The target is a thiamine-binding protein domain-containing protein from Sulfolobaceae. Its site centres on a helix near the N-terminus, rich in aromatic and sulfur-containing side chains.

Target sequence: MIINDNIMRTPFVLCMLIYHSEYTLFMGKVLVDISVEPIGTSSTSISRYVRIAFEVLKEKGLKFYPAPSMTTIELDDLSSLGSIIKEINDRLEKEGVKRVVTIIKVDDRRDKENSIDHKLDVIKL

Starting design, a 67-residue minibinder: SRRLRRFKKFLKGLAKPMAADVKKNPKVAGKAERIHKQFMRDLKKAKTTLQAKQAFDKMAAQLEALM

The predicted pose of the binder on its target:
């Protein structure tokens, strides 16, 4: 891409570039609970498949909280969910898993801030 | 919230030079000042980061239309 120096130096354009690069650092999150359930595997192999899913989440730099039955993920942008699921399933296929059922709950709260840490703080009794 | 307060400070710091840049054109300087002042009022009322972002996006689009 050839950058026009005049455009890049105007205060308006520079501020819009800064805004677009940084505003997501401040936004509230979409919380997604995910349960990845491989079909047709032995129960003794479940921990390996769970580790594969966590590796995908770590490699994508996602904040997540594993729980006994599901894992909560913080997403900046809900549209990224499809690619996350696809990558998990692609890696599971390489390990011989030909069918995966994924259960998903999406909590997209737009009236208040939403995060893993805030949810955990609220439930402390 | 600290996150909302920090975001508002961030947005204010961008809005001021953006409005000043548009005000360099005297044909639209009054309009640009009114747009910036309305943004400041909207930002004061914002209770979430999404509401603050929406106020900024509205102001940015209005200022861009003057250019």
């Amino acid at each position: 891409m050839i950058i026009n120096d005049n455009i890049m130096r105007t205060p308006f354009v520079l501020c819009m570039l800064i805004y677009h690069s940084e505003y997501t650092l401040f936004m509230g999150k979409v919380l997604v609970d995910i349960s990845v359930e491989p079909i047709g595997t032995s129960s003794t192999s479940i921990s390996r498949y769970v580790r594969i899913a966590f590796e995908v989440l770590k490699e994508k730099g996602l904040k997540f909280y594993p729980a006994p039955s599901m894992t909560t993920i913080e997403l900046d942008d809900l549209s990224s969910l499809g690619s996350i699921i696809k990558e998990i399933n692609d890696r599971l296929e390489k390990e011989g898993v030909k069918r995966v059922v994924t259960i998903i709950k999406v909590d997209d709260r737009r009236d208040k801030e939403n995060s893993i840490d805030h949810k955990l703080d609220v439930i402390k009794l | 919230s600290r996150r909302l307060r920090r975001f508002k400070k961030f947005l204010k710091g961008l809005a001021k030079p953006m409005a000043a840049d548009v005000k360099k054109n005297p044909k639209v300087a009054g309009k640009a000042e009114r747009i910036h002042k309305q943004f400041m009022r909207d930002l004061k009322k914002a209770k979430t980061t999404l509401q603050a972002k929406q106020a900024f996006d509205k102001m940015a689009a209005q200022l861009e239309a003057l250019m």

The binder meets this site mainly through helices 1 and 3. All structures and outcomes here come from computation, not from an assay. Residues are the binder's unless marked as the target's.

## Step 1

How does p.Thr48His + p.Phe56Met alter recognition, given that loop residue Thr48 touches target Asp111 and Phe56 in helix 3 touches target Tyr19?

Predicted recognition is essentially unchanged. His48 meets target Arg110 instead, while Met56 keeps target Tyr19, suggesting that this contact needs no ring. Neither substitution is kept.

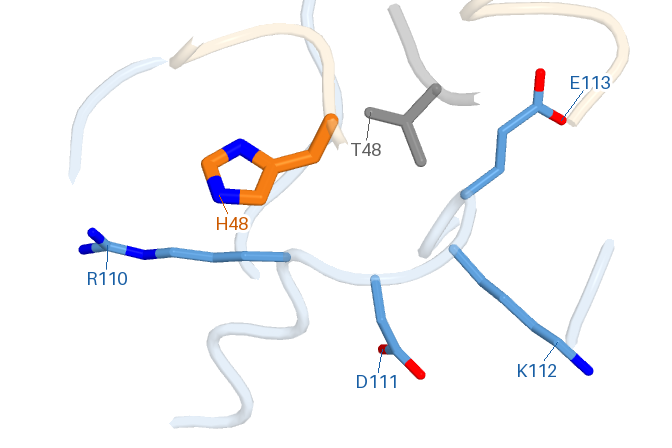
p.Thr48His near target Arg110 and Asp111, with the old side chain gray, the new one orange and target residues blue. Dashes in these pictures mark polar contacts in a single prediction; some don't hold up in repeat predictions, and the text doesn't count them.

## Step 2

Which direction does binding move with p.Pro17Ile + p.Ala55Val, where Pro17 in helix 1 touches target Cys15 and Ala55 in helix 3 has no steady contact?

Predicted binding stays flat, and the pair is dropped. Ile17 retains target Cys15 and Val55 gains no partner. Leu14 loses target Ile18, apparently at little cost.

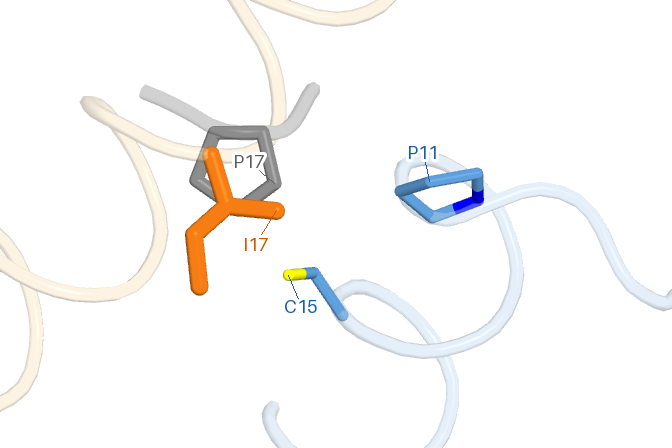
p.Pro17Ile beside target Pro11 and Cys15.

## Step 3

How does p.Thr48Ser + p.Leu63Val rank against the running best, whose Thr48 meets target Asp111 and whose Leu63 in helix 3 meets target Phe12?

They look equivalent in predicted strength, so the start stays. Ser48 loses contact, and Asp21 and Val22 release target Phe12. Val63 still reaches that ring, and Ala20 gains target Pro11, perhaps compensating.

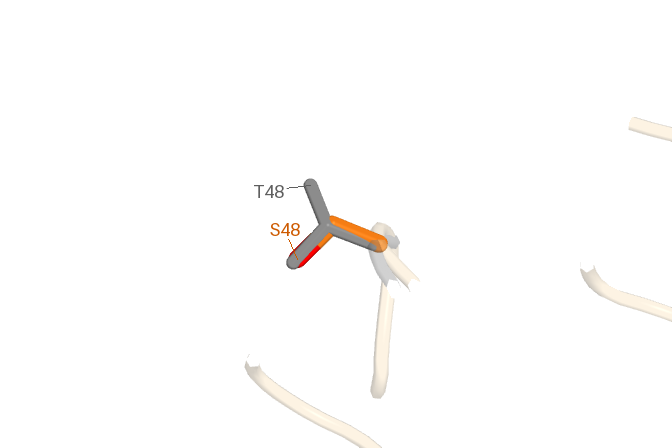
p.Thr48Ser, with the old binder overlaid on the new pose and no target residue close enough to draw.

## Step 4

What is expected of p.Phe7Met + p.Thr49Lys? Phe7 in helix 1 lies against target Tyr23, Phe26 and Met27; Thr49 in helix 3 touches target Met27 and hydrogen-bonds to target Gly28's backbone.

Binding is expected to diminish, and the pair is discarded. Met7 misses target Tyr23, and Lys49 bonds instead to the backbone of target Phe26, whose packing against Arg3 and Arg6 disappears. Poorer aromatic packing may be responsible, though neither substitution is isolated.

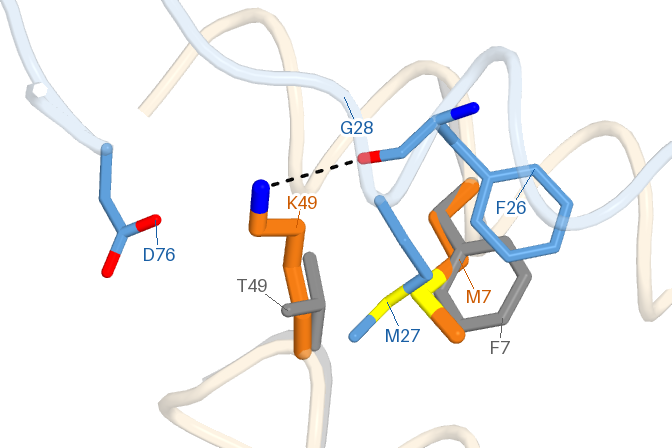
p.Phe7Met + p.Thr49Lys near target Phe26, Met27 and Gly28, with the old binder overlaid on the new pose.

## Step 5

How does p.Leu63Tyr, replacing a leucine against target Phe12, alter recognition?

Modelled recognition stays about level, so leucine remains. Tyr63 touches the same ring, and its extra bulk seems to add nothing.

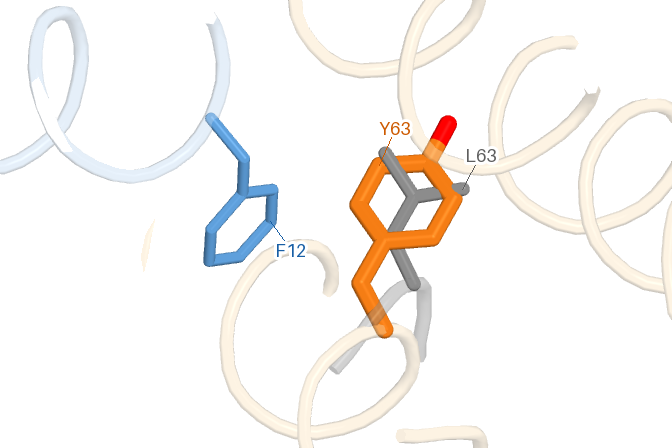
p.Leu63Tyr beside target Phe12.

## Step 6

Which way does binding move with p.Ala60Leu + p.Leu63Trp, at helix 3 positions touching target Met16 and Phe12 respectively?

Nowhere, by prediction, and neither is retained. Leu60 adds target Tyr19 and Trp63 keeps target Phe12. This stretch appears tolerant of side-chain size.

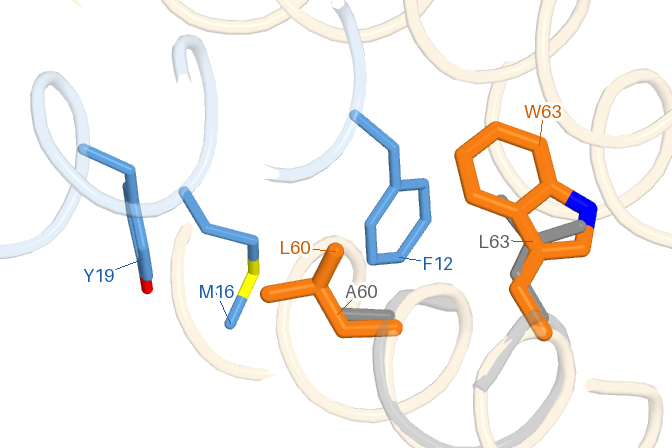
p.Ala60Leu + p.Leu63Trp near target Phe12, Met16 and Tyr19, with the old binder overlaid on the new pose.

## Step 7

Which is predicted to bind more strongly, p.Leu50Phe or the running best, whose Leu50 in helix 3 contacts target Met27 and Arg110?

The variant is predicted to be stronger and becomes the running best. Phe50 rests instead on target Leu62 and Lys63, while Arg3 and Lys47 gain hydrogen bonds to the backbones of target Asp76 and Glu59 respectively. The broad ring may settle the binder onto this neighbouring patch.

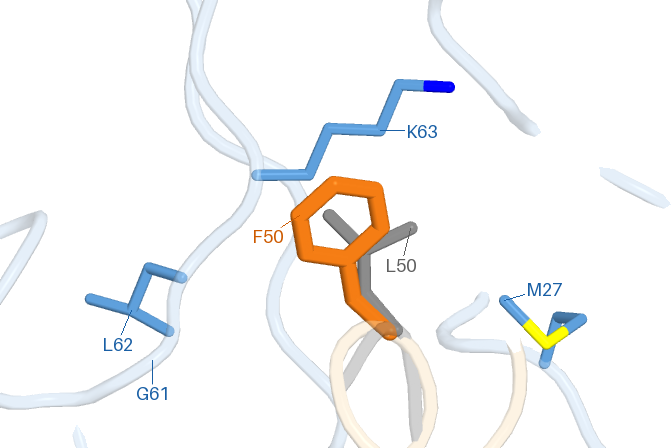
p.Leu50Phe near target Met27, Leu62 and Lys63, with the old binder overlaid on the new pose.

## Step 8

What is the expected effect of p.Phe50Gln, replacing the ring against target Leu62 and Lys63?

Binding is expected to weaken, so Phe50 stays. Gln50 touches target Met27, and both recently gained hydrogen bonds vanish. A polar amide probably cannot reproduce the ring's packing.

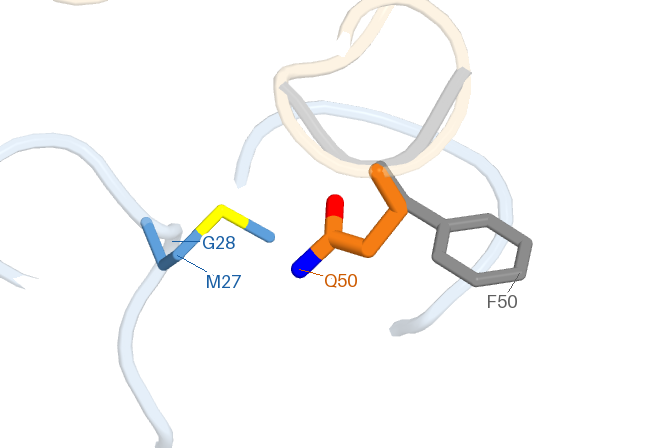
p.Phe50Gln near target Met27 and Gly28, with the old binder overlaid on the new pose.

## Step 9

How does recognition respond to p.Asp57Lys, where Asp57 in helix 3 hydrogen-bonds to target Tyr19?

Computed recognition is much the same, and Asp57 remains. Lys57 only grazes the tyrosine, suggesting that the bond is dispensable. Phe56 gains target Met16, while Val22 loses target Phe12 and Phe50 loses target Leu62.

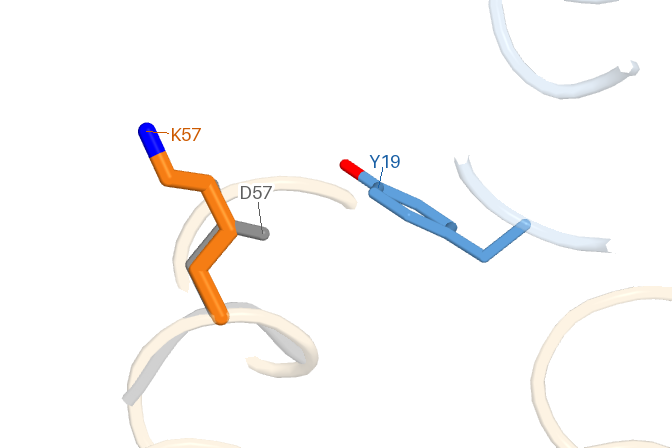
p.Asp57Lys beside target Tyr19.

## Step 10

Which direction does binding take with p.Phe50Ser, again replacing the ring on target Leu62 and Lys63?

Downward, in the prediction, so Phe50 is retained. Ser50 scarcely reaches target Met27, and Arg3 loses its bonds to the backbones of target Met27 and Asp76. Serine is probably too small and polar to anchor this region.

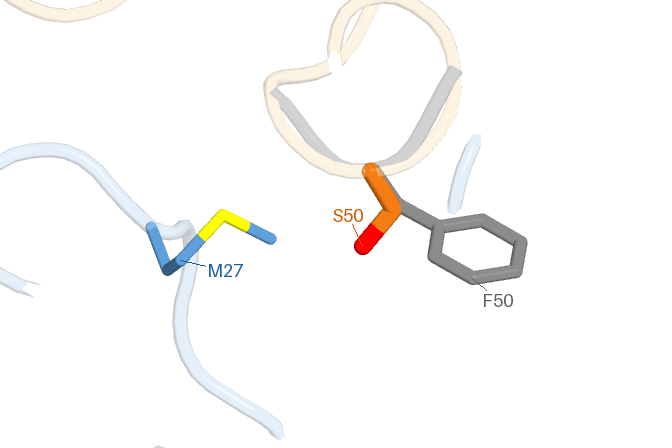
p.Phe50Ser near target Met27, with the old binder overlaid on the new pose.

## Step 11

How does p.Lys47Met + p.Phe56Tyr rank against the running best, where loop residue Lys47 hydrogen-bonds to target Glu59's backbone and Phe56 touches target Tyr19?

The variant is modelled as stronger, and both substitutions join the running best. Met47 trades the bond for packing against target Lys60, and Tyr56 spans target Met16 and Tyr19. Removing a positive charge beside a lysine could help, as could broader packing, but their shares are unknown.

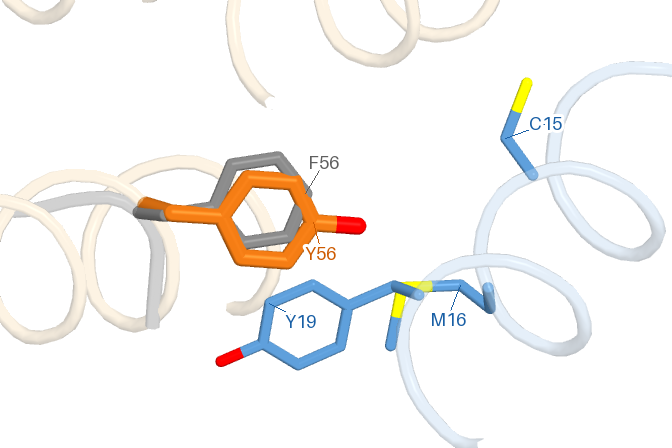
p.Phe56Tyr beside target Cys15, Met16 and Tyr19.

## Step 12

What is expected of p.Phe7Met + p.Phe10Leu in helix 1? Phe7 contacts target Tyr23, Phe26 and Met27, and Phe10 contacts target Ile18, Tyr19, Glu22, Tyr23 and Phe26.

Weaker binding is expected, so both rings stay. Met7 loses target Tyr23, Leu10 retains only target Phe26, and Arg3 loses its bond to target Met27. The smaller side chains likely leave this aromatic surface poorly covered.

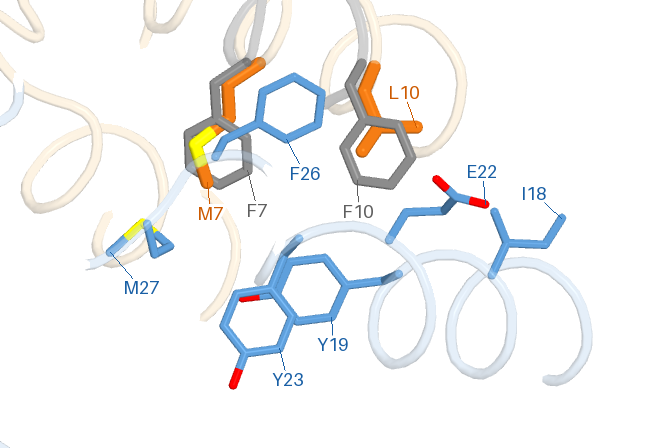
p.Phe7Met + p.Phe10Leu beside target Tyr19, Tyr23, Phe26 and Met27.

## Step 13

How does p.Phe7Trp + p.Met47Asp alter recognition, with Phe7 on target Tyr23, Phe26 and Met27, and Met47 on target Lys60?

Predicted recognition worsens, and the pair is dropped. Trp7 adds target Tyr19, but Asp47 has no steady partner, Phe10 loses target Tyr23, and Arg3 and Thr49 lose some packing. Tryptophan may crowd its neighbours, or the missing methionine may matter.

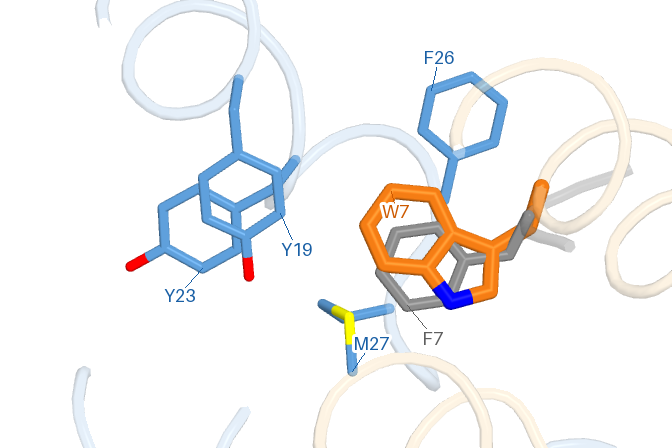
p.Phe7Trp beside target Tyr19, Tyr23, Phe26 and Met27.

## Step 14

Which way does binding move with p.Asp21Trp + p.Asp57Phe? Asp21 in helix 1 touches target Pro11 and Phe12, hydrogen-bonding to the latter's backbone, while Asp57 bonds to target Tyr19.

Predicted binding falls steeply, and neither is kept. Both new rings lack steady contact, and packing on target Phe26 and Met27 thins. Since losing Asp57's bond is tolerated in step 9, suspicion leans toward Trp21, although Phe57 could also be disruptive.

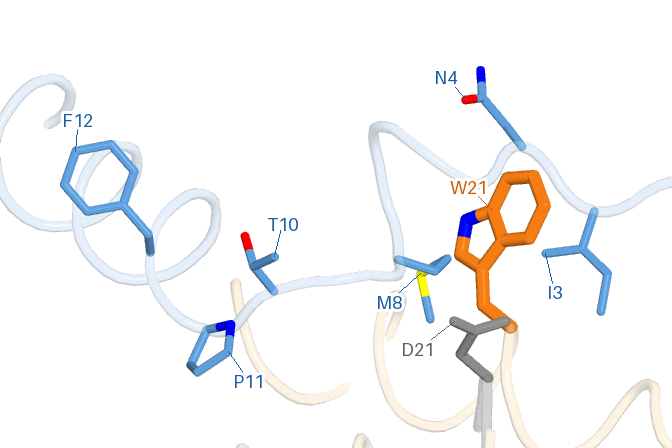
p.Asp21Trp near target Thr10, Pro11 and Phe12.

## Step 15

Which is expected to bind more strongly, p.Phe10Tyr + p.Lys53Phe or the running best? Phe10 sits among target Ile18, Tyr19, Glu22, Tyr23 and Phe26, and Lys53 in helix 3 lies against target Tyr23 and Met27.

The running best is predicted to be far stronger and stays. The variant cannot be placed reliably on the target, so contacts cannot explain the result.

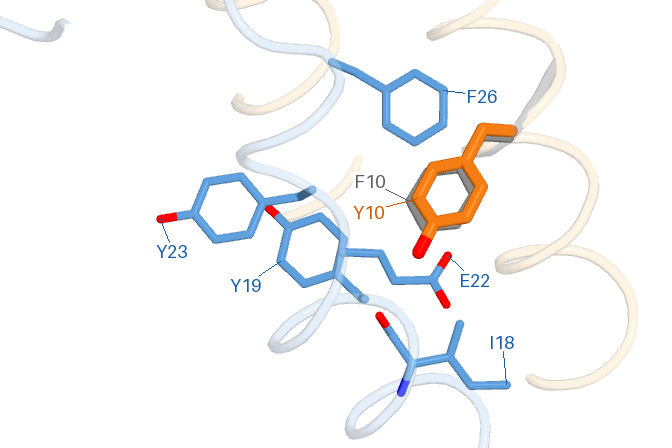
p.Phe10Tyr near target Tyr19, Glu22 and Phe26, with the variant overlaid on the earlier design's pose.

## Step 16

What is expected of p.Met18Tyr + p.Met67Glu, where Met18 in helix 1 touches target Phe12, Cys15 and Met16, and terminal Met67 touches target Phe12?

Binding is expected to diminish greatly, and both methionines stay. Tyr18 loses target Met16, Glu67 only brushes target Phe12, and Asp21 and Val22 release that residue. Added bulk, added charge or both may disrupt its largely nonpolar surroundings.

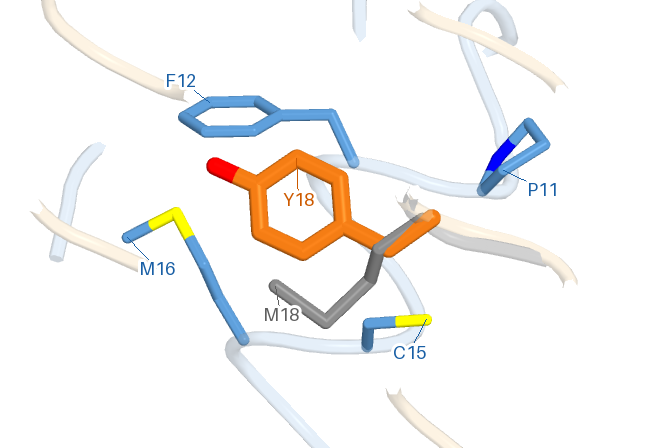
p.Met18Tyr beside target Phe12, Cys15 and Met16.

## What does this target want from a binder?

The overall best design carries p.Lys47Met + p.Leu50Phe + p.Phe56Tyr and is predicted to bind better than the start.

Final sequence: SRRLRRFKKFLKGLAKPMAADVKKNPKVAGKAERIHKQFMRDLKKAMTTFQAKQAYDKMAAQLEALM

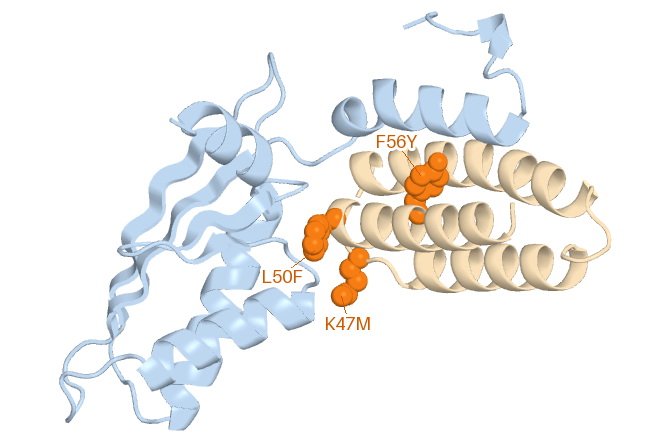
The final complex, with the target pale blue, the binder pale orange and side chains that differ from the start as orange spheres.

The predictions favor a nonpolar face along the target helix: Phe7 and Phe10 against target Tyr23 and Phe26, Leu11 and Leu14 against target Tyr19, and Met18 against target Phe12, with Asp21 hydrogen-bonding alongside. Phenylalanine at position 50, beside target Lys63, is the only gain traced to a single substitution; Met47 and Tyr56 are favored as a pair. Position 63 accepts varied hydrophobic or aromatic side chains, and position 57 accepts either charge.

The predictions argue against glutamine or serine at position 50. On the evidence of paired substitutions only, they also discourage replacing Phe7 or Phe10, placing bulky rings at positions 18, 21, 53 or 57, and exchanging Met47 or Met67 for an acid.